# Designing a nanobody against the Clostridium phage XkdN-like protein

The target is the phage XkdN-like protein from Clostridium.

Target sequence: MAIKIEDLLKNKGILDEKISEKTKELTIKSLKENGIGDGKIIIKSLDMDTIQSAIREAKGDMYKSSIIACYKGIIEPNLKDKKLHEGYGCKTNPHGIVNHFLDPSEVKAVSDEISALSGVGRDASEVIEEIKK

Starting nanobody, numbered sequentially rather than by an antibody scheme: QVQLQESGGGLVQAGGSLRLSCAASGSISSNNVVGWYRQAPGKQREFVAISYSKGTYYAGSVKGRFTISRDNAKNTVYLQMNSLEPEDTAVYYCNVARGLIGYWGQGTQVTVSA

Here is the predicted structure of the unmutated complex.
């Protein structure tokens, strides 16, 4: 039987939690090997408006899209800290902080994790049980 | 909506060369991030090479031996592998990113014998 309006209304608490922001811890091997903390960062999911804004800001450069996604999606360490931007000389380009501690392969990997956490690029079969035709 | 198919794998003796190809069903441009990854039995998939807007980047273990390239007119990504070592034995996967969506191929086996 199809979902009814009553099902949505009585399950609001569960549904609100289902669509809430998600976080995940990642270990960056190179940072761990170099003794920079324990190599761990915390990422969060991004809503679609934020993702679309990052893509537009990157003007079709998909590596730059990944940089912006990392900047907005990494919550620990706090990449928005102005002392950090001053220390790395990127006050006029805050997104540039990402390139100072992640190499291109790591930027790609972390961006992919942020995208996955955000539900981007999931195949229909991952979210929809068999479609009969 | 991009399907990727790798080819060119096989068995080769140490010191030999192989060229892998990855055909994409949709167009790719210089703005796309394309890459090669590999997974050996019992290990996690590891980065090999990427090509992006500012150039190429390689894993340290393959730098100088492997070259990523692409022919955007043919929607194809290549990996030239020279001076192969037994440690290069793995299933090799290509990846194409469009926006923040990454697409993967099915993989092609490369086996390097001593």
């Amino acid at each position: 039987m199809a979902i009814k309006i009553e099902d949505l209304l009585k399950n609001k608490g569960i549904l609100d939690e289902k669509i809430s922001e998600k976080t995940k811890e990642l270990t960056i091997k190179s940072l761990k090997e170099n003794g920079i903390g324990d190599g761990k960062i915390i990422i969060k999911s991004l809503d679609m408006d934020t993702i679309q804004s990052a893509i537009r800001e990157a003007k079709g450069d998909m590596y730059k899209s990944s940089i912006i996604a990392c900047y907005k999606g990494i919550i620990e360490p706090n990449l928005k800290d102005k002392k950090l931007h001053e220390g790395y000389g990127c006050k006029t380009n805050p997104h540039g902080i990402v390139n100072h501690f992640l190499d291109p392969s790591e930027v790609k990997a972390v961006s992919d994790e942020i995208s996955a956490l955000s539900g981007v690029g999931r195949d229909a079969s991952e979210v929809i049980e068999e479609i009969k035709k | 909506q991009v399907q990727l198919q790798e080819s060119g794998g096989g068995l080769v003796q140490a010191g030999g060369s192989l060229r892998l190809s990855c055909a994409a069903s949709g167009s790719i441009s210089s703005n796309n991030v394309v890459g090669w990854y590999r997974q050996a039995p019992g290990k996690q998939r590891e980065f090999v090479a990427i090509s992006y807007s500012k150039g190429t980047y390689y894993a340290g273990s393959v730098k100088g031996r492997f070259t990523i390239s692409r022919d955007n007119a043919k929607n194809t990504v290549y990996l030239q592998m020279n001076s192969l070592e037994p440690e290069d034995t793995a299933v090799y996967y290509c990846n194409v990113a469009r926006g923040l969506i990454g697409y993967w191929g099915q993989g092609t086996q490369v086996t390097v014998s001593a």

All structures and binding outcomes here are computational predictions, and none has been measured.

## CDR3 and the neighbouring loops

The first mutation is G102N, in the nanobody's CDR3, where glycine makes no stable contact with the target. Predicted binding is improved. The new amide hydrogen-bonds to K108 and D112 on a target helix. Asparagine can both accept and donate hydrogen bonds, which likely suits this pair of opposite charges. This variant becomes the baseline, the best design so far, on which further mutations are made.

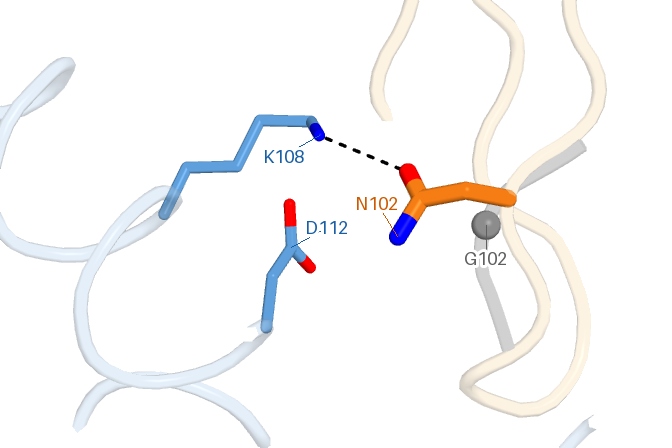
G102N beside target K108 and D112, with the old residue in gray, the new side chain in orange and target residues in blue. Each close-up shows one of several predicted models, with close polar atoms joined by dashes; the discussion ignores those that don't recur across predictions.

Next comes Y52S/Y57I/I101Y. In CDR2, Y52 lies against target Y63 and P104, while Y57 covers target D103, P104 and S105 and hydrogen-bonds to D103. I101 in CDR3 touches target G121. The variant ranks far lower and is discarded. It cannot be placed reliably on the target, so its contacts are unknown. Removing both CDR2 rings is a plausible cause, but the three mutations cannot be separated.

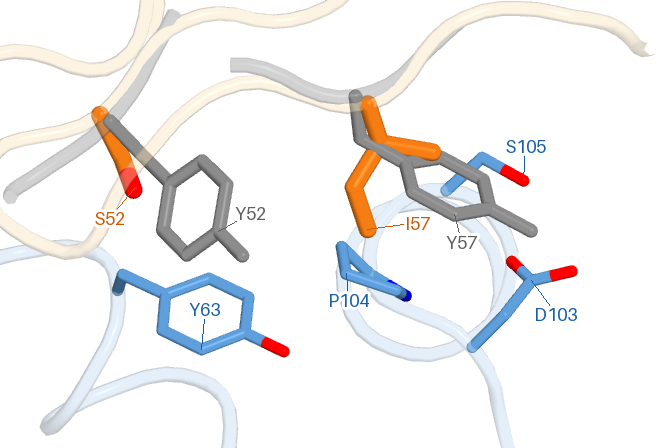
Y57I and Y52S, laid onto the earlier design's pose, with target Y63, D103, P104 and S105.

N32D/Y52F/A97D alters all three loops. N32 in CDR1 only grazes target M62, Y52 rests on target Y63 and P104, and A97 in CDR3 brushes target M62 and K108. Predicted affinity is higher, and this becomes the baseline. D32 remains peripheral, and F52 keeps the tyrosine's contacts without its hydroxyl. D97 forms a salt bridge with target K108, although it sits near the like-charged D112 and the nanobody's N95 loses its hydrogen bond to K108. The salt bridge is the most visible change, but the gain belongs to the three mutations together.

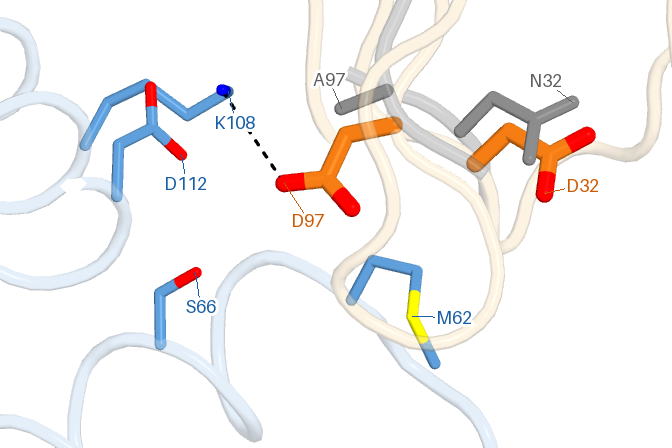
A97D and N32D with target M62, S66, K108 and D112.

In N31G/F52A/D97E, each mutated residue has a defined role. N31 in CDR1 lies against the target's G60 and D61 loop and makes a backbone-to-backbone hydrogen bond with M62. F52 covers target Y63 and P104, and D97 pairs with target K108. Predicted binding is greatly reduced, and the baseline stays. No dependable binding geometry emerges. Stripping two contacting side chains while lengthening a third may simply leave too little fit.

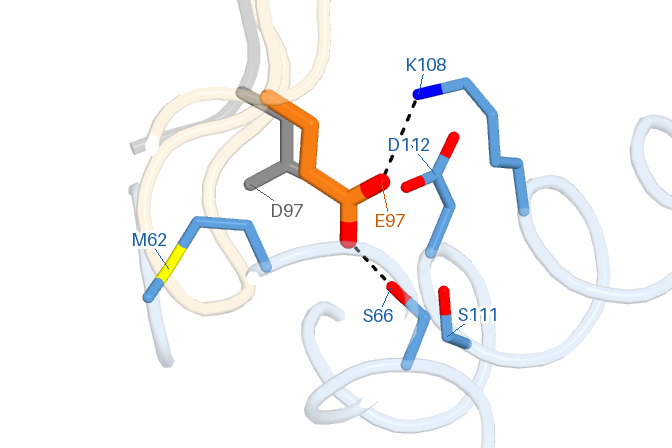
D97E with target M62, S66, K108, S111 and D112.

L100F enlarges a CDR3 residue that contacts target I55 and S65. Predicted binding is essentially unchanged, so the mutation is not kept. The ring reaches target I51, I55, A69, S115 and V120, a largely hydrophobic patch. Elsewhere in the nanobody, N95 regains its bond to target K108, while I101 leaves target G121. The patch evidently has room for a ring, but broader contact brings no clear benefit here.

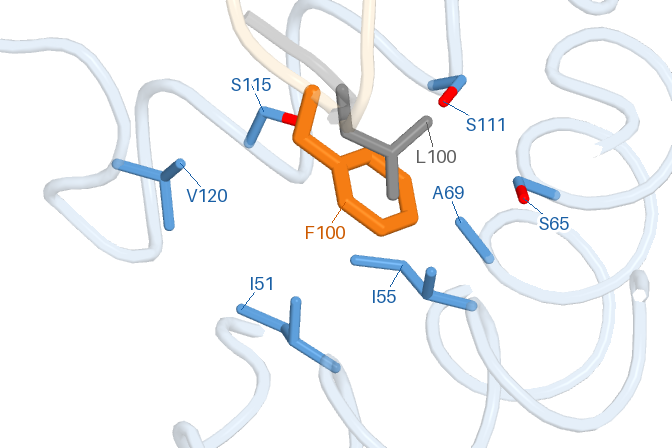
L100F among target I51, I55, S65, A69, S111, S115 and V120.

L100S/N102Y replaces both the leucine against target I55 and S65 and the asparagine bonded to target K108 and D112. This variant ranks much lower and is dropped. S100 only skims target I51, V120 and G121, and I101 loses G121. Y102 lies against target D112 and hydrogen-bonds to it, but the bond to K108 is gone. Lost hydrophobic burial and the lost polar link could both contribute.

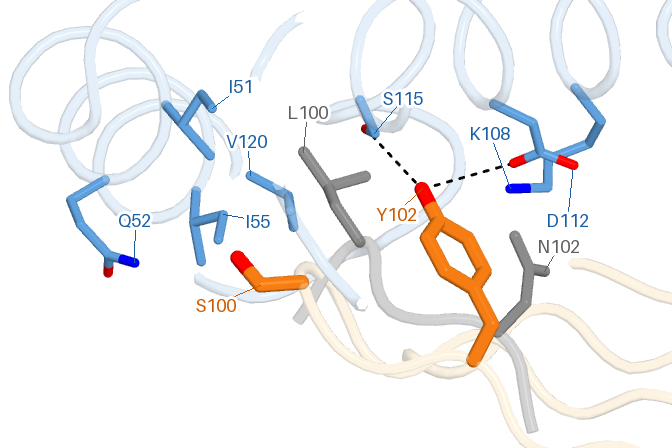
L100S and N102Y with target I51, Q52, I55, K108, D112, S115 and V120.

## The target's G60–M62 segment and the K108/D112 pair

N31I/S53A changes two residues facing the same target loop. N31 contacts G60 and D61 and bonds to the M62 backbone, while S53 in CDR2 hydrogen-bonds to D61. Predicted affinity is far lower, and neither mutation is retained. I31 touches target G60 and M62 without the backbone bond, and A53 has no lasting contact. CDR3 contacts shift too, with L100 trading target I55 for S66 and A69. Nonpolar side chains probably suit this loop poorly because it offers backbone groups and a carboxylate as partners.

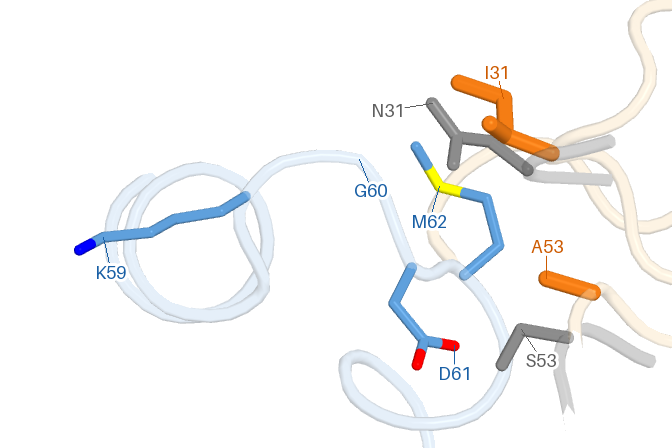
N31I and S53A beside target K59, G60, D61 and M62.

D97N removes the charge from the residue that forms a salt bridge with target K108 and lies near D112. Predicted binding stays about the same, and the baseline keeps D97. N97 makes only glancing contact with target M62, K108 and D112, but the nanobody's Y37 and N95 now hydrogen-bond to K108. The salt bridge therefore appears replaceable. Those new bonds, along with relief of repulsion from D112, may offset its loss.

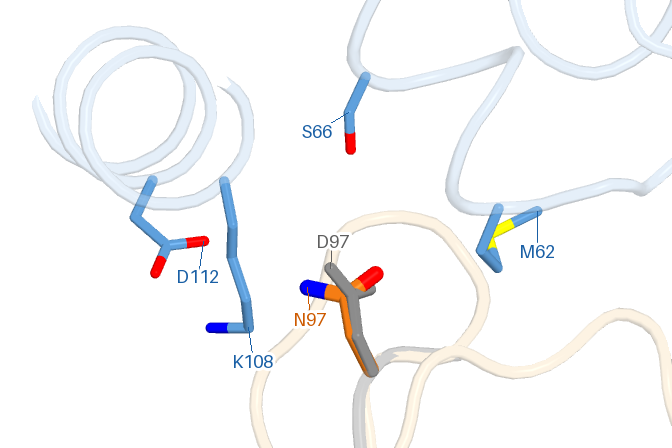
D97N with target M62, S66, K108 and D112.

N31A/D97E shortens the residue against target G60 and D61 and lengthens the one paired with target K108. Predicted binding is reduced, so the baseline stands. A31 keeps the backbone bond to target M62 but loses G60 and D61. E97 preserves the salt bridge and remains close to target D112, while Y37 and N95 also engage K108. The lost loop contacts are a reasonable suspect, though the longer acid may share responsibility.

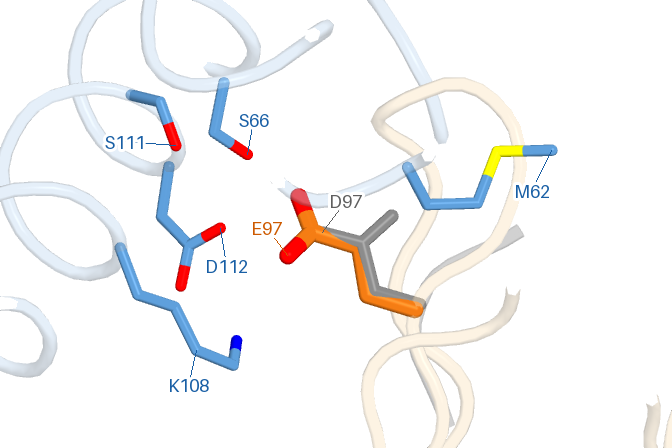
D97E with target M62, S66, K108, S111 and D112.

D32G/F52Y/L100G combines mutations at the fringe of target M62, on target Y63 and P104, and against target I55 and S65, respectively. The variant ranks lower and is set aside. G32 remains marginal, and Y52 keeps the ring's contacts. G100 only brushes target M62, S115 and V120, and I101 loses G121. Loss of the leucine is the likeliest explanation, although two new glycines could also loosen the loops.

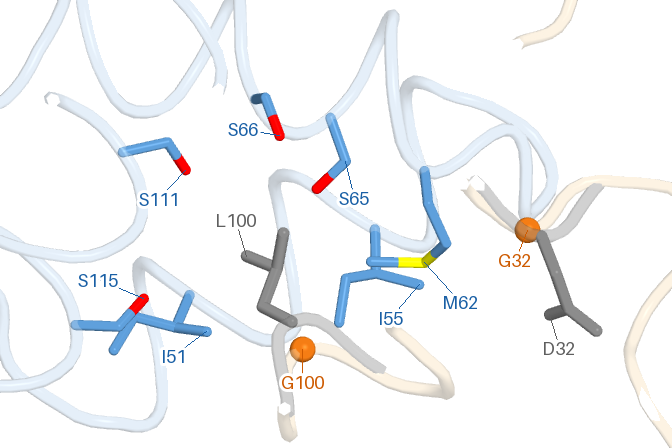
L100G and D32G with target I51, I55, M62, S65, S66, S111 and S115.

D97R reverses the charge of the residue paired with target K108 and close to D112. Predicted affinity is lower, and D97 stays. Arginine forms a salt bridge with target D112 and hydrogen-bonds to S66 and S111. Nearby, L100 exchanges target S65 for I51, I101 loses G121, and N95 bonds to K108. The attractive new contacts do not explain the decline. Burying a long cation near K108 may cost more than they return.

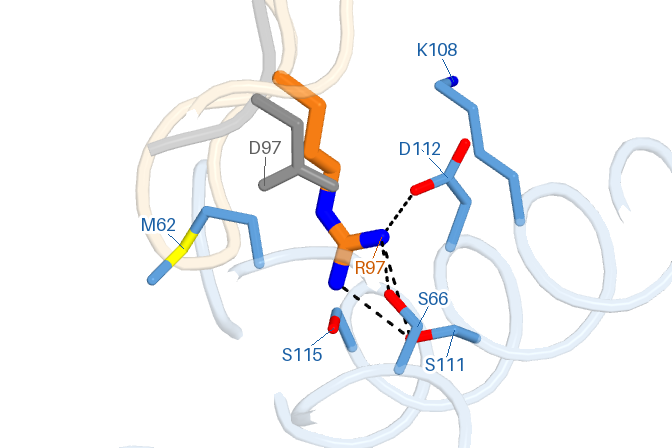
D97R among target M62, S66, K108, S111, D112 and S115.

## CDR2 and the target's D103–S105 patch

Y57I on its own replaces the ring that covers target D103, P104 and S105 and hydrogen-bonds to D103. Predicted binding is sharply reduced, and the mutation is rejected. Isoleucine still touches D103 and P104, but loses S105 and the hydrogen bond. CDR3 also shifts, with L100 moving from target I55 to S66 and A69. A branched aliphatic side chain probably cannot reproduce the broad, flat surface that a ring presents to this patch.

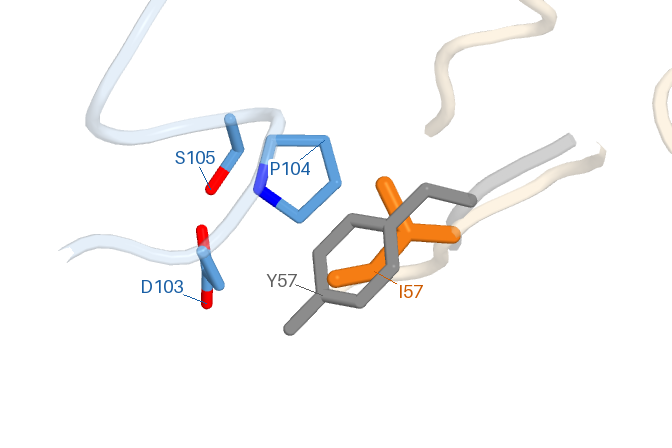
Y57I against target D103, P104 and S105.

S53D/Y57L/G99D alters the serine bonded to target D61, the tyrosine over target D103–S105, and a CDR3 glycine that grazes target I55 and M62. It ranks far below the baseline and goes no further. The prediction settles on no trustworthy arrangement of the complex. Losing the ring fits the Y57I result. An acid beside target D61 and another near hydrophobic residues could add to the penalty.

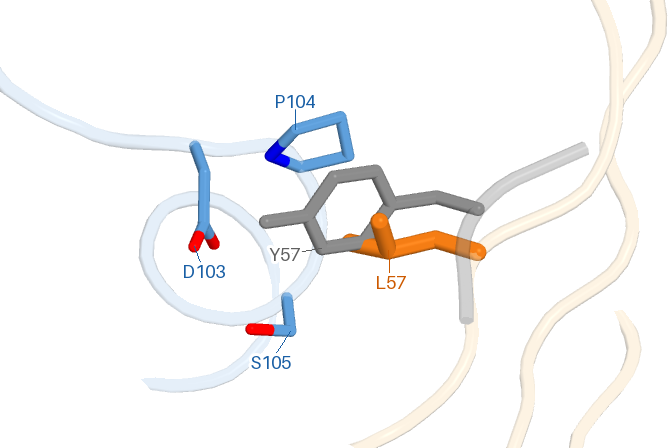
Y57L with target D103, P104 and S105.

Y57W puts a larger ring in place of the tyrosine that spans target D103–S105 and bonds to D103. There is no appreciable change in predicted binding, and the baseline keeps tyrosine. Tryptophan covers the same target residues without the hydrogen bond. Set beside Y57I, this suggests that aromatic coverage matters more than the hydroxyl.

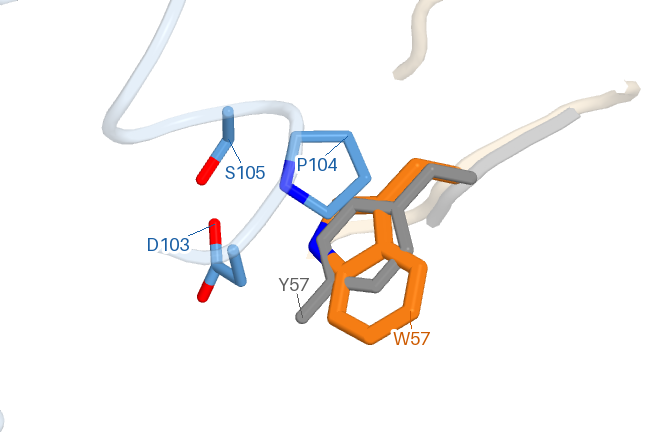
Y57W against target D103, P104 and S105.

## Around target I55, M62 and Y63

V33I/L100F enlarges two hydrophobic residues. V33 in CDR1 contacts target M62, Y63 and K108, and L100 contacts target I55 and S65. Predicted binding is improved, making this the new baseline. I33 keeps the valine's partners, while F100 settles against target I51, I55, M62, S65, S66 and A69. I101 loses target G121, so that contact seems dispensable. Because L100F alone was neutral, the gain probably comes from I33 or from the two side chains fitting together around M62. V33I is not tested alone, so both readings remain open.

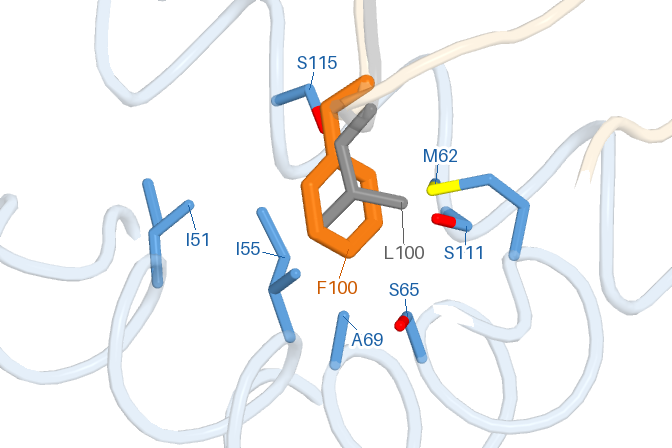
L100F among target I51, I55, M62, S65, A69, S111 and S115.

D32Y/F52R replaces the aspartate at the edge of target M62 and the ring against target Y63 and P104. The variant ranks lower and is not adopted. Y32 is still peripheral, and R52 reaches the same partners as phenylalanine, so the contacts alone do not account for the drop. A flexible, charged side chain may suit the tyrosine and proline surface less well than a ring, though D32Y could also contribute.

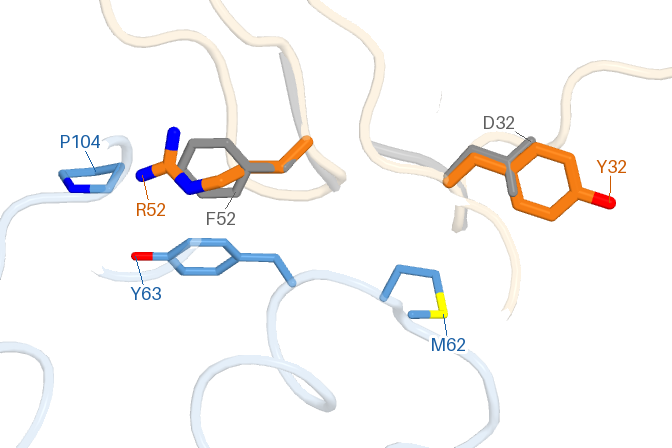
F52R and D32Y with target M62, Y63 and P104.

G99L adds a side chain where glycine lightly touches target I55, M62 and V120. Predicted affinity is about level with the baseline, which is retained. L99 rests against target I55, while its neighbour F100 loses target S66. The gain and loss may roughly cancel.

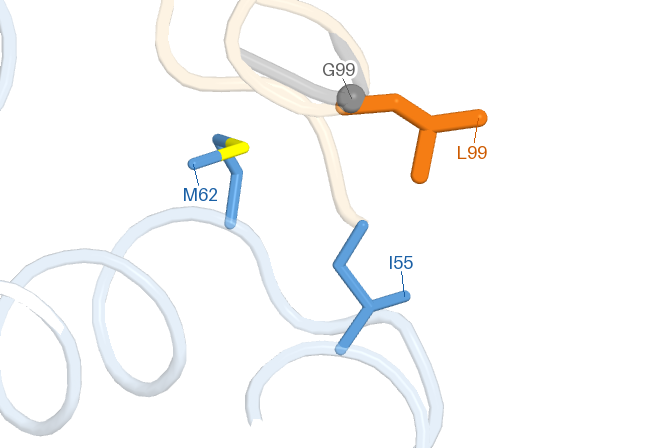
G99L beside target I55 and M62.

## What the target wants from a binder

The best design is the V33I/L100F variant, which carries N32D/V33I/Y52F/A97D/L100F/G102N relative to the start. It ranks far higher than the starting nanobody, and its interface is predicted with confidence.

Final sequence: QVQLQESGGGLVQAGGSLRLSCAASGSISSNDIVGWYRQAPGKQREFVAISFSKGTYYAGSVKGRFTISRDNAKNTVYLQMNSLEPEDTAVYYCNVDRGFINYWGQGTQVTVSA

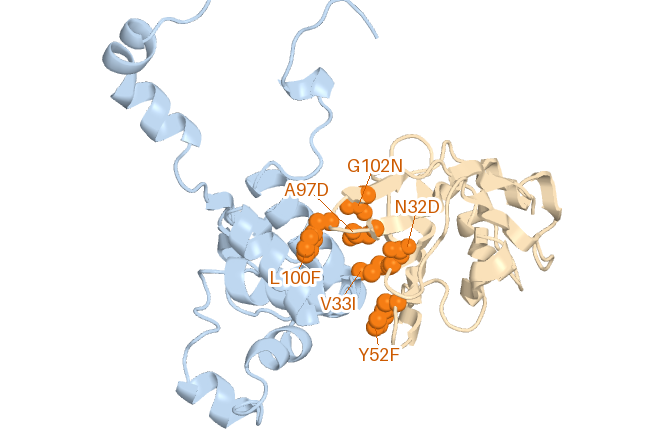
The final complex, with the target in pale blue, the nanobody in pale orange and side chains that differ from the start as orange spheres.

The predictions favor aromatic side chains over target Y63 and D103–S105. Nanobody position 57 accepts tyrosine or tryptophan, and position 52 does best with phenylalanine or tyrosine, although the evidence there comes from combined mutations. The nanobody's F47 and I50 flank this patch but were never varied.

They also favor hydrophobic bulk around target I51, I55 and M62, best supplied by I33 together with F100. Target K108 and D112 call for compact polar partners: asparagine at nanobody position 102, and aspartate or asparagine at 97. N31 and S53 are worth keeping against the target's G60–M62 segment, since every variant that changes either ranks lower, though always alongside other mutations.

The choices to avoid, on these predictions, are an aliphatic residue at 57 and arginine at 97, and probably small or charged residues at 52 and serine or glycine at 100. Extra contacts alone, as with leucine at 99, need not improve predicted binding.